Nanobody substitutions against a lipocalin-family protein

The target is a eukaryotic lipocalin/cytosolic fatty-acid binding domain-containing protein: MGFCCSCLKPELKGVDKVQVPQMLGSWYVVGVIPTPFEKGACNPTEVYTWNHDTDCIDVDFHFNDRTLDGPVKSVPQKLYTGGYPDASGKWLASPIWPLKLDYTIMAVSSTYDWVVVGHRSRSFFWIMARQPVLDQAIIQNAMELGKAAGFDMTKIEFPEHSVAPAAPPAKGV

The starting nanobody, numbered sequentially along its chain: QVQLQESGGGLVQPGGSLRLSCAASGTSISSLNVGWYRQAPGKERELVASIMFLGSTKYAESVEGRFTISRDNVKNTLYLQMNSLKPEDTAMYYCRDRVGGSWGQGTQVTVSS

Co-folded model of the target and the binder:
């Protein structure tokens, strides 16, 4: 019985439909199981812009290194959506051409205010929001979704952000 | 390393047909946003047809309805079926990974009576 692909995990289920234009703009990373390159990032922010010449998303991933006032680093990437304006939630991220990594949109709010993204290996996980803070109930639900999908949520980190929005309504913390 | 190699060009009469091939190596053609471009003498290269990695296609207005882009994932090959060819389709044709690809030598298509 040596045929076991011993460490290949089942494909990660993505949402059936995503409106790609609604995914554009800025996203704050508010929860992360980080890649080695993201460890210690403060203010991690991703800006998505549609590139009509390549039919994919240009990503500007930027952060302050190690501290809130550390040097700003920017890591340009590509996201392949496989469709426009409509796509499924099964995308590919390319940090360096020609590498392509799974980028599975596991959940997204109906107003595109937050999104949960995972890698099929269950080693990398992102909770992103339009503001640098997200309702704790939503964060907990995202973590339960990740746990149910086989992610080790003991590894999740909550990056620091120096800019906080005006105090949110004091409901259901 | 991704490599794409064009072939299948030639001389054809107006109204004729031709199928171009683009053999990929170093990666699966099904993981690429790939396109066919052309460059006529004295003109800039232009995108003629493209296919996204999940199969969505797009065509230049000047060729829509006459050209068909397709791929064979088993042969790892992209195709351009060109029908109802016109003299203005005369150009060097290139296939390219739209993201980060380099230009190959191309394959010449000449449409003349």
């Amino acid at each position: 019985m040596g045929f076991c692909c011993s460490c290949l995990k089942p494909e990660l289920k993505g949402v059936d439909k995503v409106q790609v234009p609604q995914m554009l703009g800025s996203w704050y990373v508010v929860g992360v199981i980080p890649t080695p390159f993201e460890k210690g990032a403060c203010n991690p922010t991703e800006v998505y812009t549609w590139n009509h010449d390549t039919d994919c998303i240009d990503v500007d991933f930027h952060f302050n290194d190690r501290t809130l006032d550390g040097p700003v680093k920017s890591v340009p990437q590509k996201l392949y959506t496989g469709g426009y304006p409509d796509a499924s939630g099964k995308w590919l991220a390319s940090p360096i051409w020609p590498l392509k990594l799974d980028y599975t949109i596991m959940a997204v709010s109906s107003t595109y205010d937050w999104v949960v993204v995972g890698h099929r290996s269950r080693s990398f996980f992102w909770i992103m929001a339009r503001q640098p803070v997200l309702d704790q109930a939503i964060i907990q639900n995202a973590m339960e979704l990740g746990k149910a999908a086989g992610f080790d949520m003991t590894k999740i980190e909550f990056p620091e952000h120096s800019v906080a929005p005006a105090a949110p309504p004091a409901k259901g913390v | 390393q991704v490599q794409l190699q064009e072939s299948g060009g030639g001389l054809v009469q107006p109204g004729g047909s031709l199928r171009l091939s683009c053999a990929a190596s170093g990666t699966s053609i099904s993981s690429l946003n790939v396109g066919w471009y052309r460059q006529a003498p004295g003109k800039e290269r232009e995108l003629v047809a493209s296919i996204m990695f999940l199969g969505s296609t797009k065509y230049a207005e000047s060729v829509e309805g006459r050209f068909t882009i397709s791929r064979d994932n088993v042969k790892n090959t992209l195709y351009l079926q060109m029908n109802s060819l016109k003299p203005e389709d005369t150009a060097m044709y290139y296939c390219r990974d739209r993201v980060g690809g380099s230009w190959g030598q191309g394959t010449q298509v000449t449409v003349s009576s």

All structures and changes in binding described here are computed predictions, not measurements.

1. Q: Does S31W+M52I+F53Y make the nanobody a weaker binder? A: No, a much stronger one is predicted. In CDR1, W31 trades a backbone hydrogen bond to target K100 for side-chain contact with L92 and K100. In CDR2, I52 keeps only target G82 of methionine's partners, while Y53 gives up T81 and G82 but reaches W91 and hydrogen-bonds to the K90 backbone. Extra aromatic surface and the new hydroxyl may both help, though this variant cannot separate them. It becomes the template, the design on which further substitutions are made.

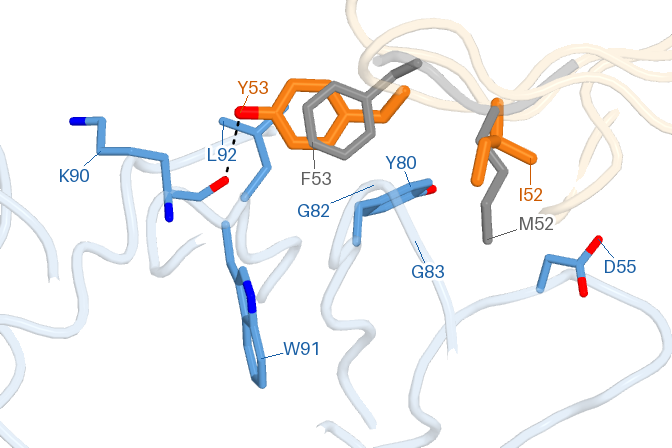
F53Y and M52I near target Y80, G82, K90, W91 and L92, with old side chains gray, new ones orange and target residues blue. In every panel, a dashed line is a polar contact in that particular model; the description keeps to bonds found in a majority of the models.

2. Q: Does N33L weaken the interaction with the target? A: Yes, greatly, by prediction. In CDR1, N33 hydrogen-bonds to the backbone of target T54 and D55 and rests against Y80. Leucine is similar in size but cannot make those bonds, which probably explains why the variant finds no reliable binding position. N33 stays.

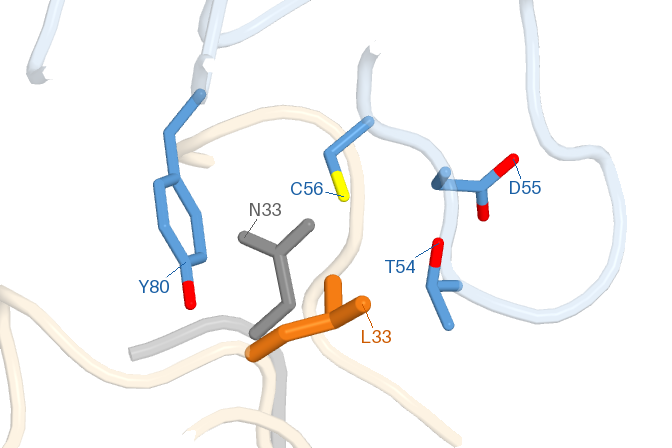
N33L overlaid on the template's pose, beside target T54, D55 and Y80.

3. Q: Is predicted binding worse or better with V99Q? A: Much worse. V99 in CDR3 nestles against target T54, K78 and Y80. Glutamine is longer and polar, likely a poor match for this spot, and the variant cannot be placed with confidence. The template keeps valine.

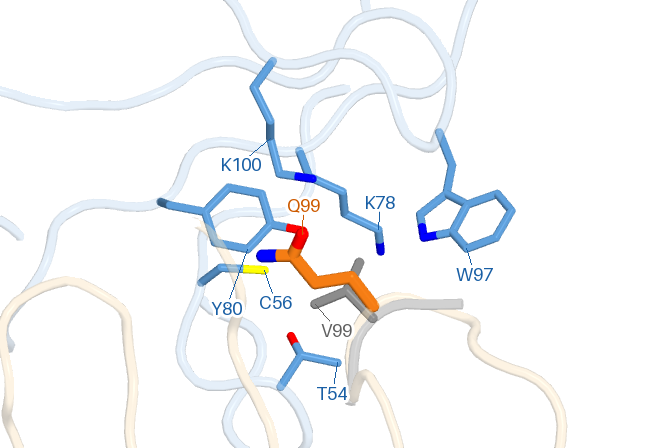
V99Q overlaid on the template's pose, among target T54, K78, Y80 and W97.

4. Q: Does L54I undermine what the template does well? A: Yes, severely, in the prediction, and no dependable complex emerges. L54 in CDR2 touches only target G82, so the contacts hardly explain so large a loss. Isoleucine branches closer to the backbone and might crowd the loop or alter its shape. L54 stays.

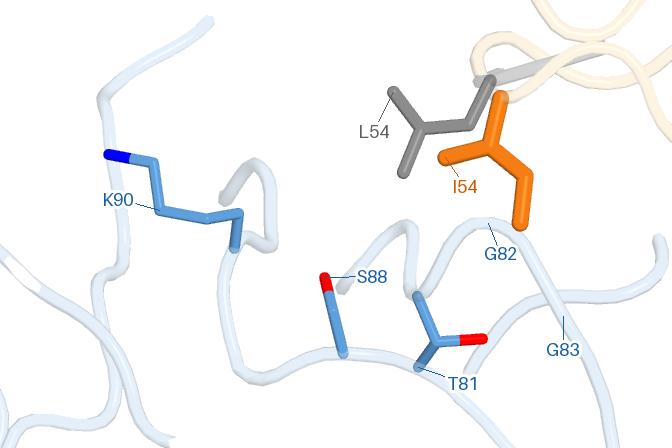
L54I overlaid on the template's pose, near target T81, G82 and G83.

5. Q: Does W31G+Y53K+V99N make the nanobody a weaker binder? A: Yes, it is predicted to be far weaker, with no trustworthy placement. The variant removes the tryptophan lying against target L92 and K100, replaces the tyrosine bonded to target K90 with a positive charge, and puts an amide where valine meets target Y80. Any of these could be responsible, and none is kept.

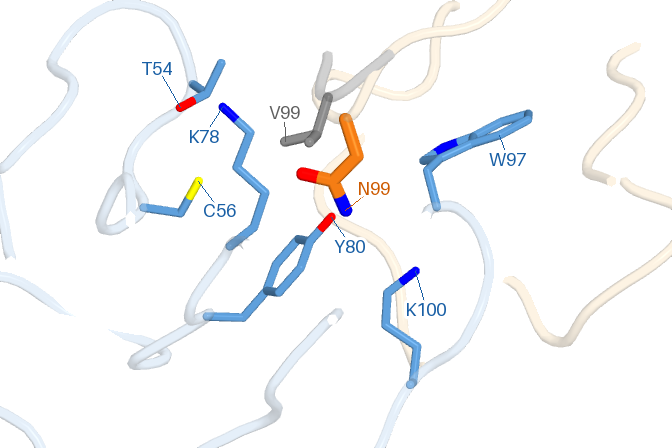
V99N overlaid on the template's pose, near target T54, K78 and Y80.

6. Q: Does I52M+Y53D+L54F weaken the interaction? A: Yes, the computed interaction is much weaker. M52 only grazes target D55. D53 on the binder gains a salt bridge to target K100 but loses tyrosine's contacts with Y80, W91 and K90, while F54 spreads over target Y80, G82 and L92. Binder N33 also loses both hydrogen bonds to the target backbone. The new contacts apparently cannot repay these losses, and the template stands.

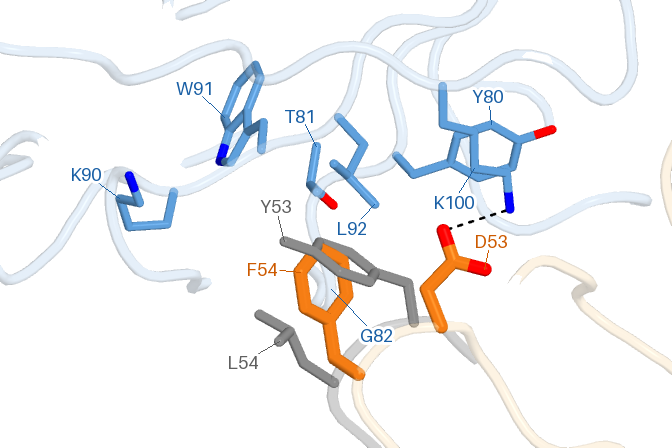
Y53D and L54F with target Y80, G82, K90, W91, L92 and K100.

7. Q: Is binding expected to be worse or better with L54A+D97E? A: Better. A54 only brushes target G82, which leucine lay against. In CDR3, D97 had scarcely reached target W97, whereas the longer E97 lies against both Y80 and W97 of the target and hydrogen-bonds to each. Binder V99 also regains contact with W97, and W31 a backbone hydrogen bond to target K100. Glutamate's reach is a plausible cause, but alanine may contribute. Both enter the template.

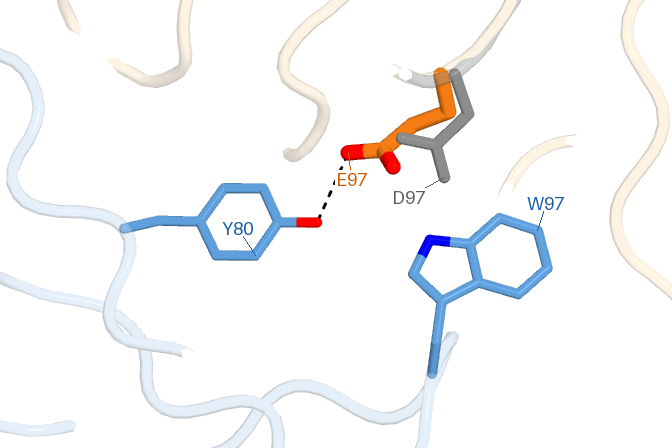
D97E beside target Y80 and W97.

8. Q: Does V99Q undermine what the updated template does well? A: Yes, the predicted loss is again large, and the binding position is uncertain. Valine now touches target T54, K78, Y80 and W97. The same result on two templates suggests that this partly aromatic site prefers a compact nonpolar side chain. V99 remains.

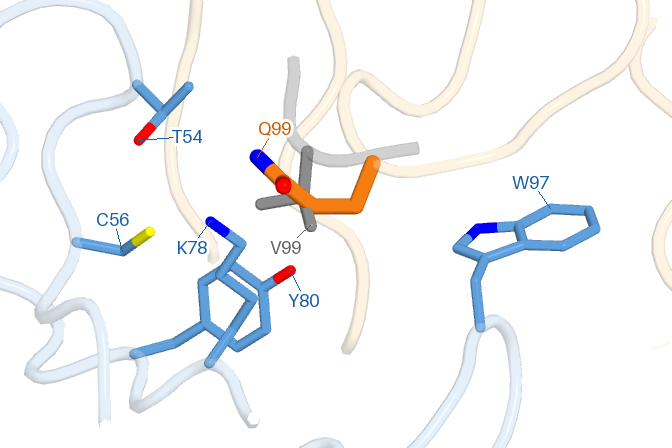
V99Q among target T54, K78, Y80 and W97.

9. Q: Does R98T make the nanobody a weaker binder? A: Yes, far weaker in the model, with no convincing pose. R98 in CDR3 forms a salt bridge with target D55, hydrogen-bonds to the D53 backbone and leans on T54. Short, neutral threonine presumably lacks both the reach and the charge for this acidic patch. R98 stays.

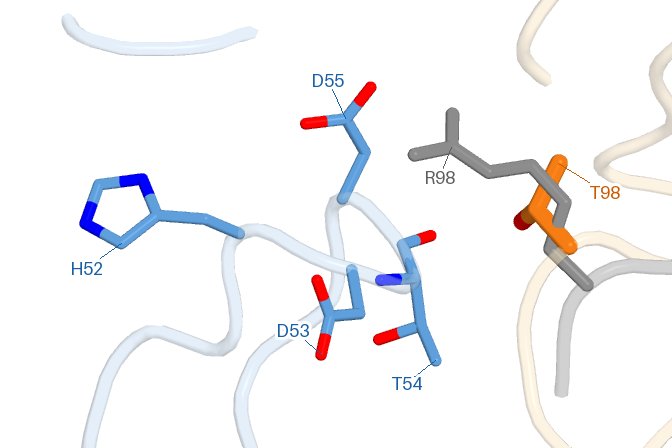
R98T overlaid on the template's pose, near target D53, T54 and D55.

10. Q: Does W31K+I52P+K58W weaken the interaction? A: Yes, sharply, by prediction, leaving the complex ill defined. W31 had covered target L92, I52 had touched target D55 and G82, and K58 in CDR2 had formed a salt bridge with D55. Losing the ring or the salt bridge could matter, as could proline's constraint on the backbone. All three are dropped.

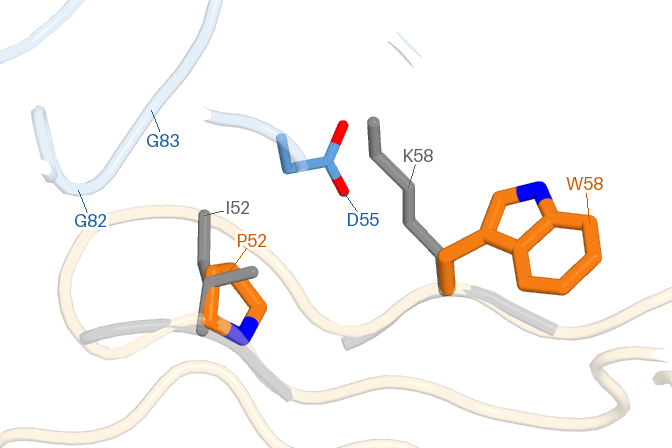
K58W and I52P overlaid on the template's pose, near target D55, G82 and G83.

11. Q: Is modelled binding worse or better with N33G+G100L+G101D? A: Much worse, and the nanobody cannot be reliably positioned. Glycine at 33 removes the amide that bonds to target T54 and D55, echoing N33L. The two CDR3 glycines only skim target W97, but replacing them could restrict the loop, so the cause may be shared. The template is unchanged.

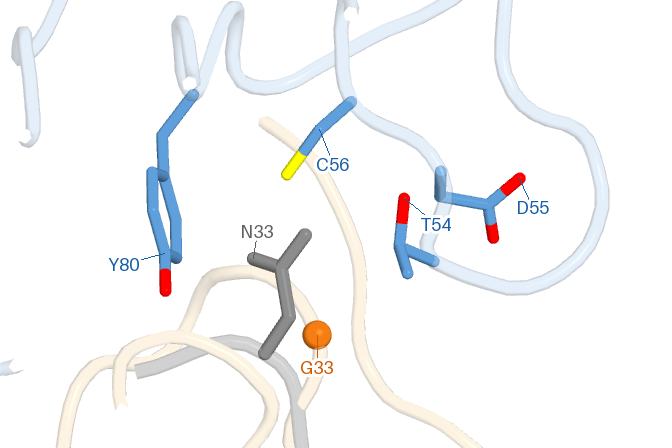
N33G overlaid on the template's pose, beside target T54, D55 and Y80.

12. Q: Does I52N+Y53F undermine what the template does well? A: Yes, it is predicted to undermine it heavily. N52 gains a hydrogen bond to the target G82 backbone but leaves D55. F53 keeps the ring contacts yet loses the bond to target K90. Elsewhere, binder E97 gains a salt bridge to target K100 but loses its bond to Y80, and binder N33 loses both of its bonds. The new polar contacts seem a poor exchange, and neither substitution is kept.

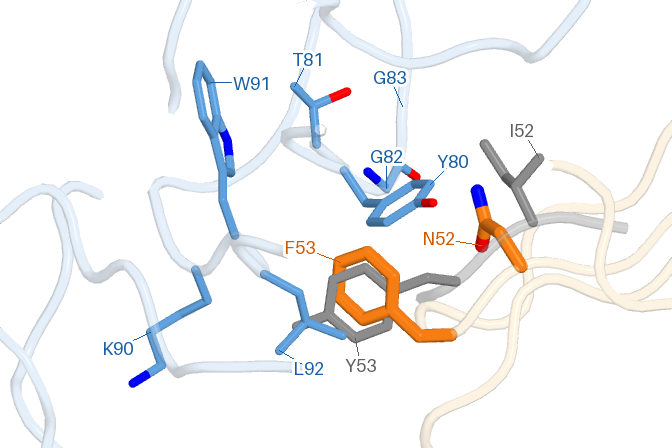
Y53F and I52N with target Y80, G82, K90, W91 and L92.

13. Q: Does R98Q make the nanobody a weaker binder? A: Yes, a much weaker one is expected, and no credible pose appears. Glutamine is longer than threonine and can donate hydrogen bonds, but it cannot replace arginine's salt bridge to target D55. That points to charge as the likely requirement. The template retains R98.

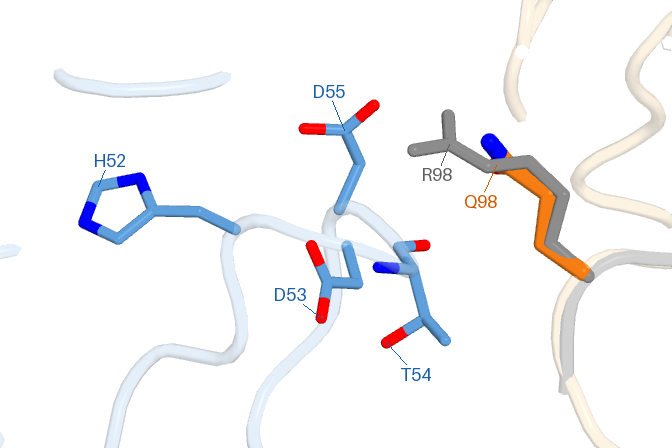
R98Q overlaid on the template's pose, near target D53, T54 and D55.

14. Q: Does R98K weaken the interaction? A: No, the predicted interaction tightens. Lysine keeps the salt bridge to target D55 and the contact with T54, while giving up the hydrogen bond to the D53 backbone. This supports the inference that charge matters most here, although the contacts do not explain why lysine outdoes arginine. K98 joins the template.

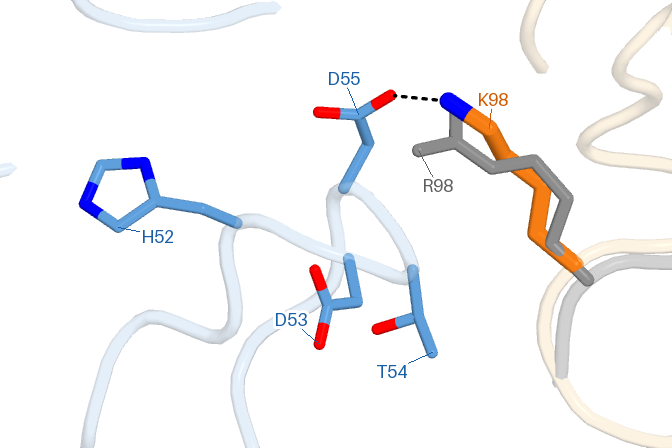
R98K beside target D53, T54 and D55.

15. Q: Is predicted binding worse or better with Y53F? A: Much worse. Phenylalanine still touches target Y80, T81, G82 and L92, but the hydrogen bond to the K90 backbone and the contact with W91 disappear. Only a hydroxyl has been removed, so that group probably anchors the ring. Y53 stays.

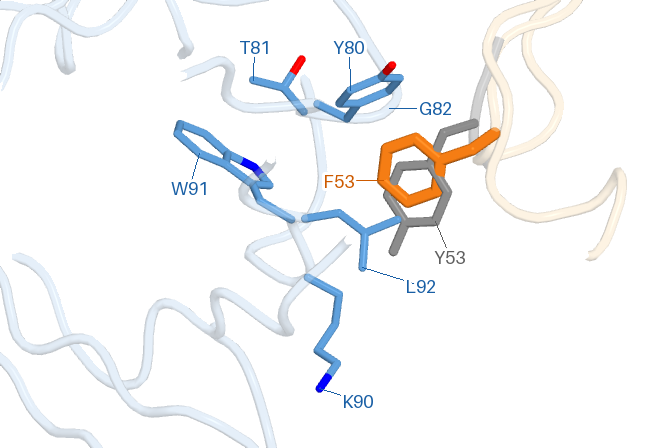
Y53F among target Y80, K90, W91 and L92.

The best design overall is variant 14, which carries S31W+M52I+F53Y+L54A+D97E+R98K. It has a confidently modelled interface and is predicted to bind far better than the starting nanobody.

Its sequence is: QVQLQESGGGLVQPGGSLRLSCAASGTSISWLNVGWYRQAPGKERELVASIIYAGSTKYAESVEGRFTISRDNVKNTLYLQMNSLKPEDTAMYYCREKVGGSWGQGTQVTVSS

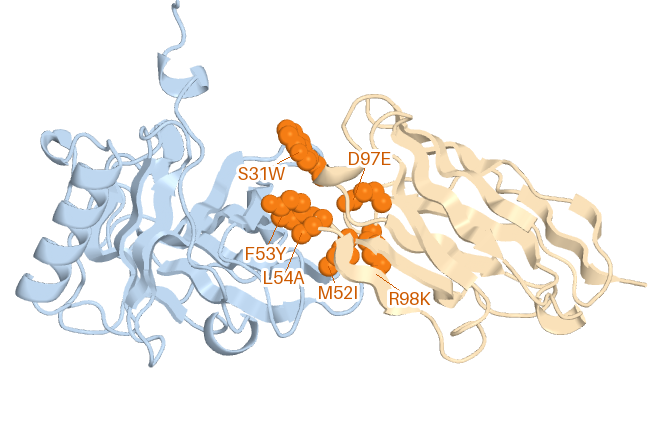
The final complex, with the target pale blue, the binder pale orange and side chains that differ from the start as orange spheres.

Around the target's acidic D55, the predictions favor a positive charge at binder position 98, lysine above arginine, and an asparagine at 33 that bonds to the backbone of target T54 and D55. Binder K58 adds another salt bridge there, though it is never changed alone. On the surface formed by target Y80, W91 and L92, they favor tyrosine at 53, with its hydroxyl available to the K90 backbone. Next to target Y80 and W97, they favor a compact nonpolar valine at 99.

The best design also has W31 against target L92, I52 and a small A54 beside target G82, and E97 reaching target Y80 and W97, but each arrives with other substitutions and its own contribution is uncertain. The predictions argue against neutral residues at 98, leucine at 33, glutamine at 99, isoleucine at 54 and removing the hydroxyl at 53. They also suggest that a new salt bridge to target K100 is not worth the loss of the hydrogen bonds made by binder N33 and Y53.